# Shaping a nanobody against thioredoxin-disulfide reductase

A glutamate on a short helix sits at the centre of this site on thioredoxin-disulfide reductase. Its side chain offers a binder both a charged tip to pair with and a hydrocarbon stem to lean against.

Target sequence: MQTRYSETAPDRAELDALGGPVLVEFGTNWCGFCRAAQAPLAQAYADHPEVRHVKVEDGPGRRLGRSFGVKLWPTLVFMRDGKELARVVRPVDAGEIADGFARIDPPAA

Starting nanobody: QLQLVESGGGLVQAGGSMRLSCAASRNIIDYIMGWHRQAPGKQRELVAKIFRTVTSYADSVKGRFTISRDNTKNTVYLQMNSLKVEDTAVYYCAAIRIAGAPEYWGQGTQVTVSS

Predicted complex (target, then binder):
Amino acid sequence: MQTRYSETAPDRAELDALGGPVLVEFGTNWCGFCRAAQAPLAQAYADHPEVRHVKVEDGPGRRLGRSFGVKLWPTLVFMRDGKELARVVRPVDAGEIADGFARIDPPAA
Amino acid sequence: QLQLVESGGGLVQAGGSMRLSCAASRNIIDYIMGWHRQAPGKQRELVAKIFRTVTSYADSVKGRFTISRDNTKNTVYLQMNSLKVEDTAVYYCAAIRIAGAPEYWGQGTQVTVSS
Repeated sequence: MQTRYSETAPDRAELDALGGPVLVEFGTNWCGFCRAAQAPLAQAYADHPEVRHVKVEDGPGRRLGRSFGVKLWPTLVFMRDGKELARVVRPVDAGEIADGFARIDPPAA
Repeated sequence: QLQLVESGGGLVQAGGSMRLSCAASRNIIDYIMGWHRQAPGKQRELVAKIFRTVTSYADSVKGRFTISRDNTKNTVYLQMNSLKVEDTAVYYCAAIRIAGAPEYWGQGTQVTVSS
């Protein structure tokens, strides 16, 4: 799990080319809602340690966030094999985040 | 630490071809590999990049340059055809993790295209 939003981001096509489950998190390091979301995110993430975390800064002119239509921070996009399967905006608890993880990284049979 | 070593640069006549190589010290499957160039007095610019099967090129080189990689050799190539004097620059190999820092850069290799 990454702790800081990266100022650099992959192109959308590069992100879509990642195999398996990916969590894409959009926000900023100074955003209050982003900071508030980190503890519930860490709690839910503990059950899904193999999910790849792409934590990127968003803002005006940021192409990746624009390609997902991100409007509020943080936004958690749950992807698998290049497809968005769920999205959580400004999460309030670990349960809604865990539901997102379950869609892209379901429990083994 | 990922180390990148460029090779293959040198002097070439306009209209000629040249192939650059970038050898990585370890597995590059999870890196966006790229070639950048910097001409004297200019800012460094992206020339080409590759991640898995996804490639991207600067408009100024489309149709003339081809980026490729050999994951078994941890090596990325830039095939440069139909070279022009304006392609003269130091070419740098770069590796950027798709999911975070750090970035790695090679030392650069000079490409000089003479008319």

All structures and binding outcomes here come from computation, and none is measured. Residues are numbered sequentially along each chain, without an antibody numbering scheme.

The glutamate is target E14, flanked by A13, A17 and L18 in its helix and by P10 and D11 in the preceding loop. A nearby target strand carries R52, H53 and V54. Each design is made from the baseline, the best sequence so far, which at first is the starting nanobody.

## Around the target helix

I32H, in the binder's CDR1, scores far below the baseline. The isoleucine rests against target E14, whereas the histidine design has no reliable placement on the target. A flat, polar ring may be a poor substitute for an aliphatic side chain here.

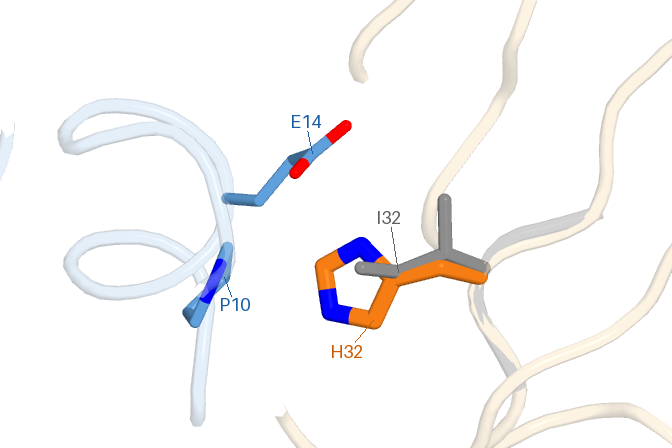
Binder I32H overlaid on the earlier pose, with the old side chain in gray, the new one in orange and target P10 and E14 in blue. Throughout, dashed lines are the polar contacts of just the one model drawn; the text follows the consensus of the predictions, so the two can differ.

With F51Y in CDR2, predicted affinity falls sharply. Binder F51 lies across target E14, A17 and L18, and with tyrosine the arrangement of the complex becomes uncertain. The added hydroxyl may be hard to accommodate, at least with these neighbouring binder residues.

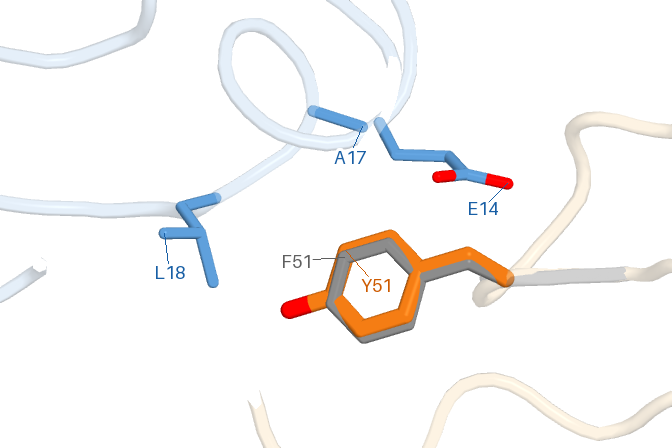
Binder F51Y overlaid on the earlier pose beside target E14, A17 and L18.

K49G makes the modelled interaction much weaker. Binder K49, in CDR2, forms salt bridges with target D11 and E14. Glycine has no side chain to reach either acid, which plausibly explains why no dependable complex emerges.

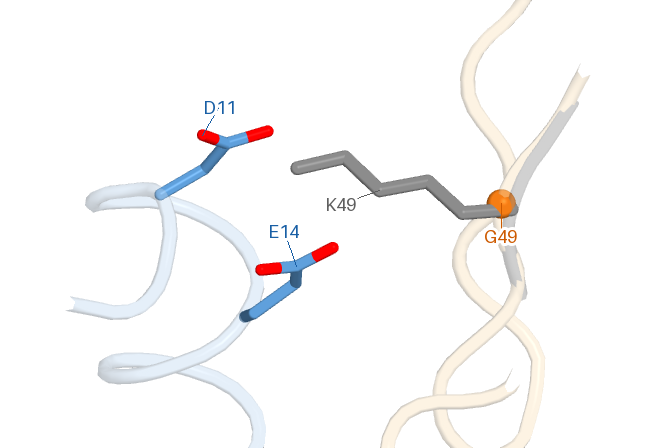
Binder K49G superimposed on the earlier pose near target D11 and E14.

In CDR3, I98A is predicted to be very harmful. Binder I98 nestles against target P10, E14 and L18, spanning loop and helix. The alanine design cannot be placed with confidence, and a methyl group is probably too small to fill that space.

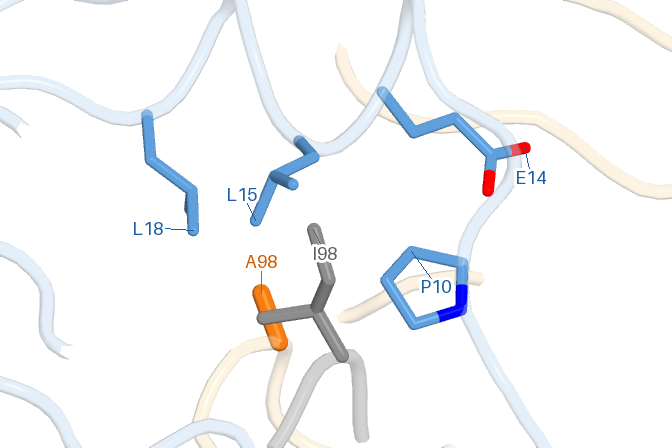
Binder I98A with target P10, E14, L15 and L18.

I32K scores below the baseline. Although it puts a positive charge where the binder's isoleucine meets target E14, no clear binding geometry results. This suggests that the position is better suited to nonpolar packing than to pairing with the acid.

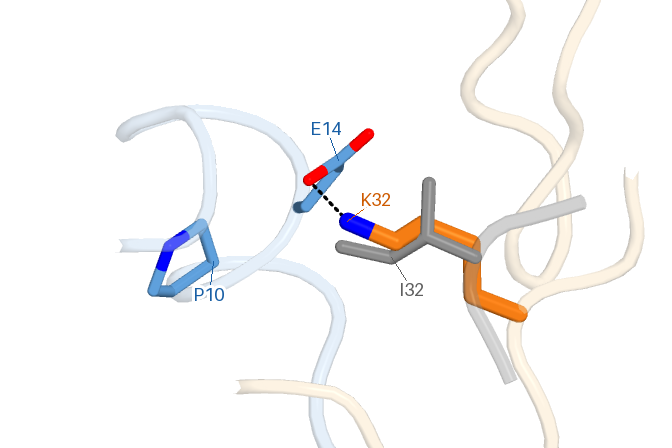
Binder I32K beside target P10 and E14.

Predicted affinity falls steeply with K49N. Asparagine can form hydrogen bonds, but it is short and neutral and cannot reproduce the lysine's salt bridges to target D11 and E14. The binder's placement is again doubtful, so polarity alone seems insufficient.

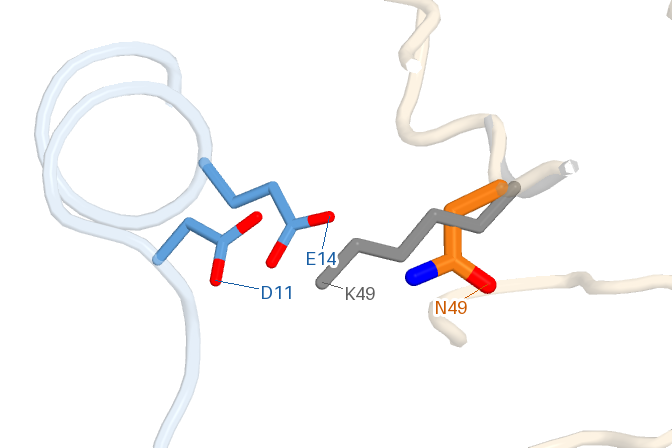
Binder K49N overlaid on the earlier pose with target D11 and E14.

The combination I32Y+K49R+F51T scores far below the baseline. It alters the binder's packing on target E14, its bridges to D11 and E14, and its cover over A17 and L18 all at once. The new contacts cannot be read reliably, and no substitution can be singled out for blame.

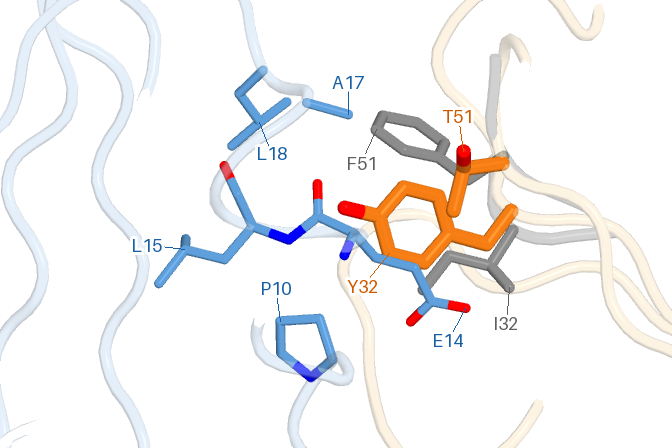
Binder F51T and I32Y superimposed on the earlier pose, with target P10, E14, L15, A17 and L18.

With F51K, the modelled interaction gets much weaker. A flexible, charged chain replaces the ring lying on target E14, A17 and L18, and the binder finds no convincing position. Despite the nearby acid, this face of the helix appears to favor a broad, uncharged partner.

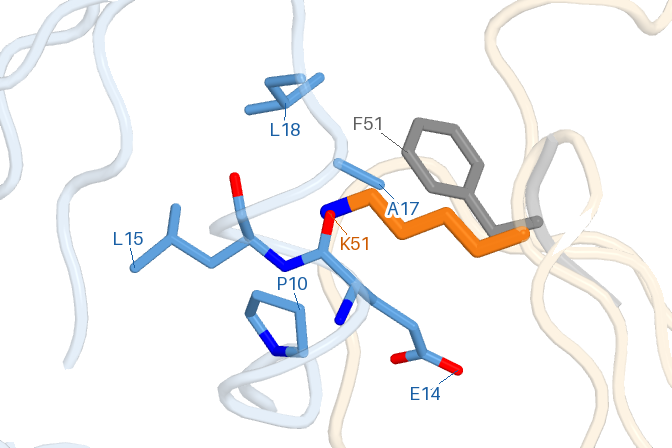
Binder F51K overlaid on the earlier pose near target P10, E14, L15, A17 and L18.

## The target strand and the acidic patch

A99G, in CDR3, scores above the baseline. The alanine's contact with target V54 gives way to a backbone hydrogen bond between the glycine and target Q2. Binder I98 also gains a backbone hydrogen bond to target R52, and binder R52 no longer sits close to that same positively charged target residue. Glycine's flexibility may let the loop settle differently, and A99G is carried forward.

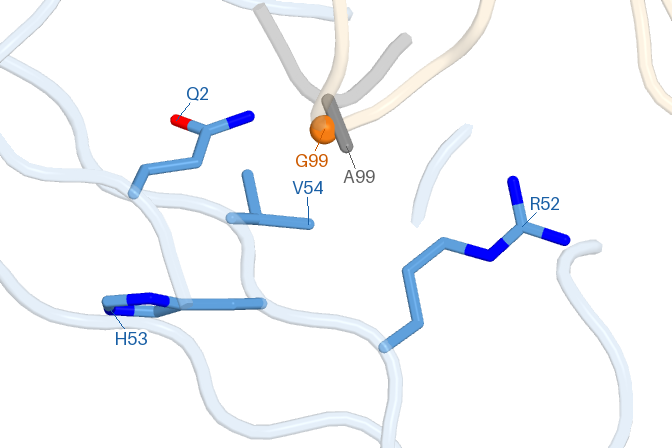
Binder A99G with target Q2, R52, H53 and V54.

Predicted affinity rises with S56R in CDR2. The serine only grazes target D11, while the longer, positive arginine forms a salt bridge with it, joining binder K49 at the acidic patch. That pairing is the likely source of the gain. The baseline now carries S56R+A99G.

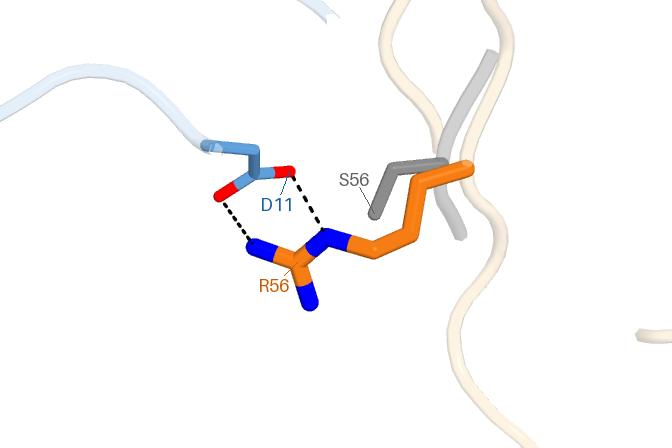
Binder S56R next to target D11.

I32M+K49R+F51Y is predicted to be harmless, scoring about level with the baseline, and is not kept. Binder M32 only brushes target E14, R49 preserves the salt bridges to D11 and E14, and Y51 still covers A17 and L18. Packing against target E14 fades at all three positions, while binder V54 picks some up. Tyrosine at binder position 51 is thus tolerated here despite its earlier result alone, though which of the other differences permits this is unresolved.

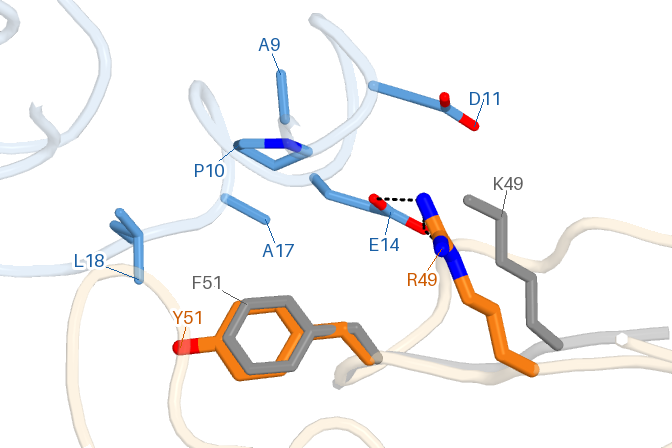
Binder F51Y and K49R with target A9, P10, D11, E14, A17 and L18.

G99I makes the modelled interaction far weaker. The glycine's backbone hydrogen bond to target Q2 disappears, and the isoleucine merely skims target Q2, R52, H53 and V54. Binder I98 loses its hydrogen bond too. Like charges are rearranged: binder R52 replaces binder R97 near target R52, and binder R56 approaches target R63. In this version of CDR3, a bulky branched residue seems to disturb the backbone's fit.

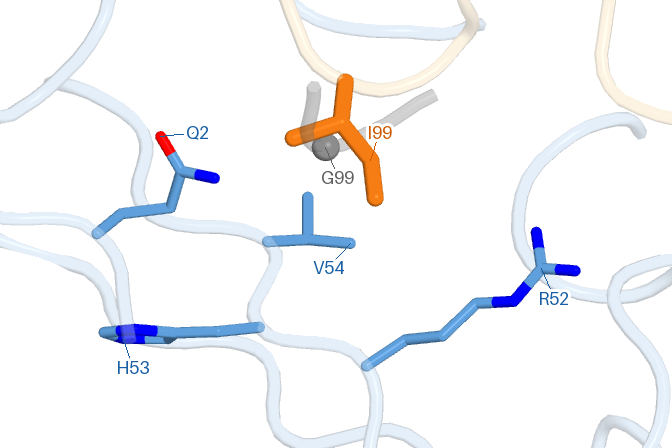
Binder G99I beside target Q2, R52, H53 and V54.

With R56N, predicted affinity falls. The salt bridge to target D11 shrinks to a glancing contact, much like that of the original serine. This supports the inference that binder position 56 benefits from reach and positive charge, and arginine stays.

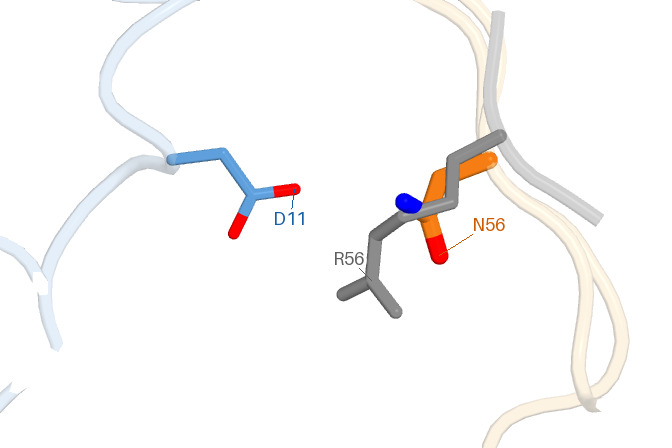
Binder R56N next to target D11.

## CDR3 and the rim of the site

R97G+G99V+P102D scores above the baseline. Removing binder R97 takes a positive charge away from target R52, against which binder V99 now rests in place of the glycine's hydrogen bond to Q2. Neither G97 nor D102 of the binder makes a lasting target contact. Elsewhere, binder I32 gains packing on target P10, binder I98 loses its backbone hydrogen bond, and binder R52 comes close to target R52 again.

A less positive, more flexible loop may accept a branched residue at position 99 where the previous loop did not, but the individual effects cannot be separated. All three substitutions enter the baseline.

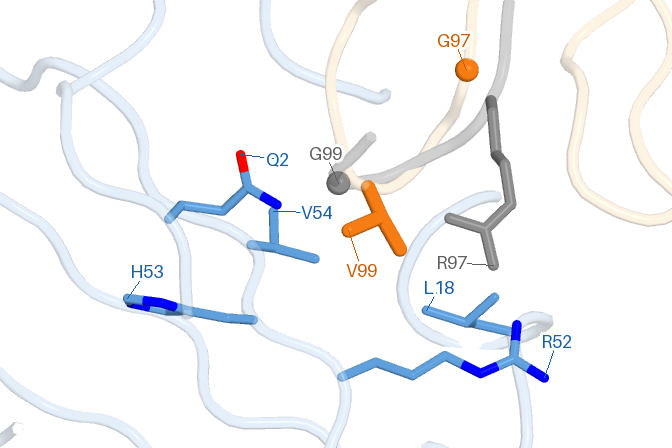
Binder G99V and R97G with target Q2, L18, R52, H53 and V54.

R52G+R56S+V99G is predicted to be very harmful. Losing binder R52 relieves its closeness to target R52, but also removes its hydrogen bond to the backbone of target L18. Binder S56 cannot keep the salt bridge to target D11, and G99 trades packing on target R52 for faint contacts with target S6, T8, V54, K55 and V56. A new backbone hydrogen bond from binder G100 to target S6 apparently does not offset these combined losses.

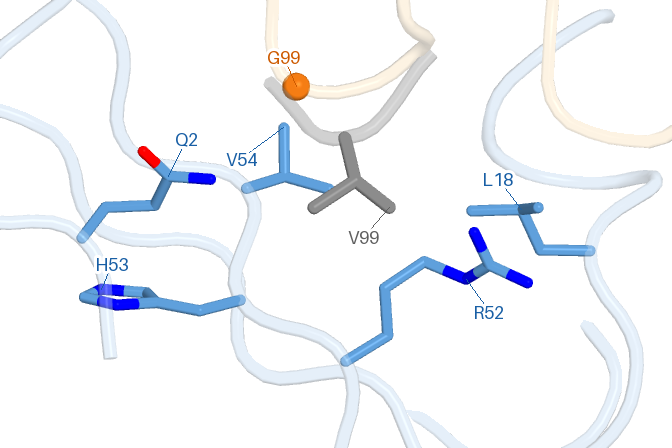
Binder V99G with target Q2, L18, R52, H53 and V54.

The modelled interaction gets much weaker with D30S+V54M+R56L. In the baseline, binder D30 pairs with target R52, binder V54 touches target A13, and binder R56 pairs with target D11. The variant has no trustworthy bound structure. Removing charged partners on both flanks is a plausible cause, although the larger methionine may also contribute.

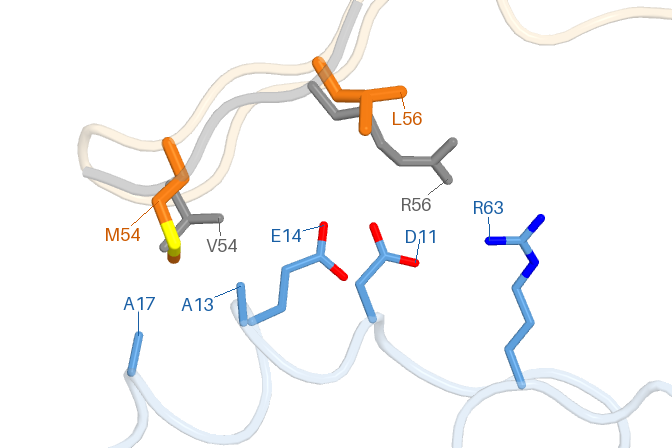
Binder V54M and R56L with target D11, A13, E14, A17 and R63.

## The nonpolar face of the helix

F51I scores far below the baseline. Isoleucine keeps the position hydrophobic, yet without the ring over target E14, A17 and L18 the binder's orientation is uncertain. Together with the lysine result, this suggests that aromatic shape matters as well as nonpolar character.

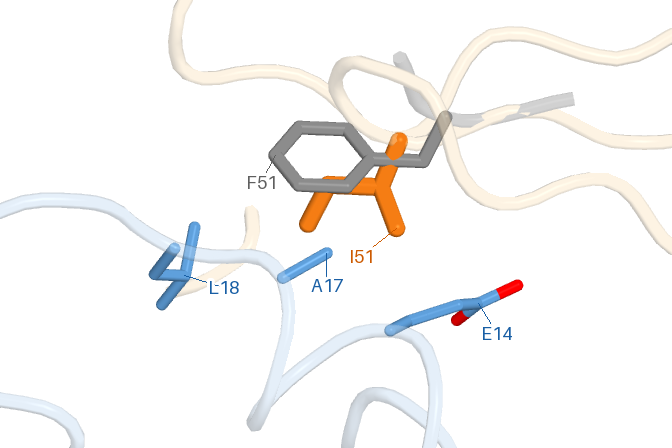
Binder F51I beside target E14, A17 and L18.

Predicted affinity falls with I98M. Methionine touches target P10, E14 and L18 just as isoleucine does, so the contacts do not explain the difference. The stiffer, branched isoleucine may simply fit better.

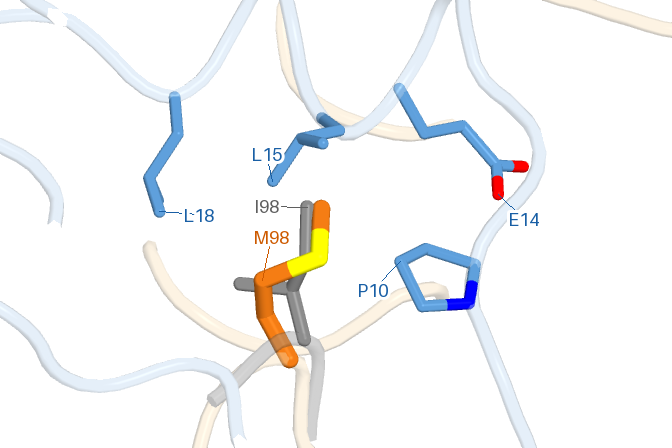
Binder I98M with target P10, E14, L15 and L18.

## The interface as a whole

The best design overall is S56R+R97G+A99V+P102D, written relative to the starting nanobody. It scores far above the start, and its interface is predicted with moderate confidence.

Final sequence: QLQLVESGGGLVQAGGSMRLSCAASRNIIDYIMGWHRQAPGKQRELVAKIFRTVTRYADSVKGRFTISRDNTKNTVYLQMNSLKVEDTAVYYCAAIGIVGADEYWGQGTQVTVSS

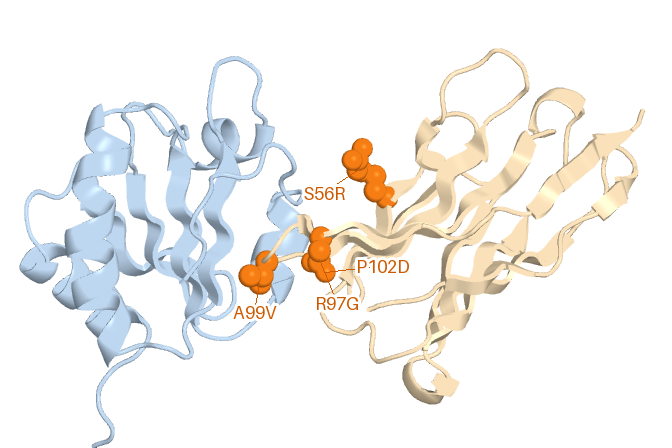
The final complex, with the target in pale blue, the binder in pale orange and side chains that differ from the start as orange spheres.

The predictions favor a binder that surrounds target E14 with nonpolar packing while pairing its charge. That means an aromatic ring at binder position 51, most reliably phenylalanine, and isoleucines at 32 and 98. Long, positive side chains suit the acidic patch, with binder K49 bridging to target D11 and E14 and binder R56 reaching D11. At the rim, the favored design retains binder D30, R52 and V54, although these are tested only in combinations.

Near target R52, the predictions favor a less positive CDR3, with G97, V99 and D102 taken as a set. While binder R97 and P102 remain, glycine at 99 is preferred to alanine and strongly preferred to isoleucine. The binder changes they argue against are short neutral residues at 49 or 56, histidine or lysine at 32, nonaromatic residues at 51, and a smaller or more flexible side chain at 98.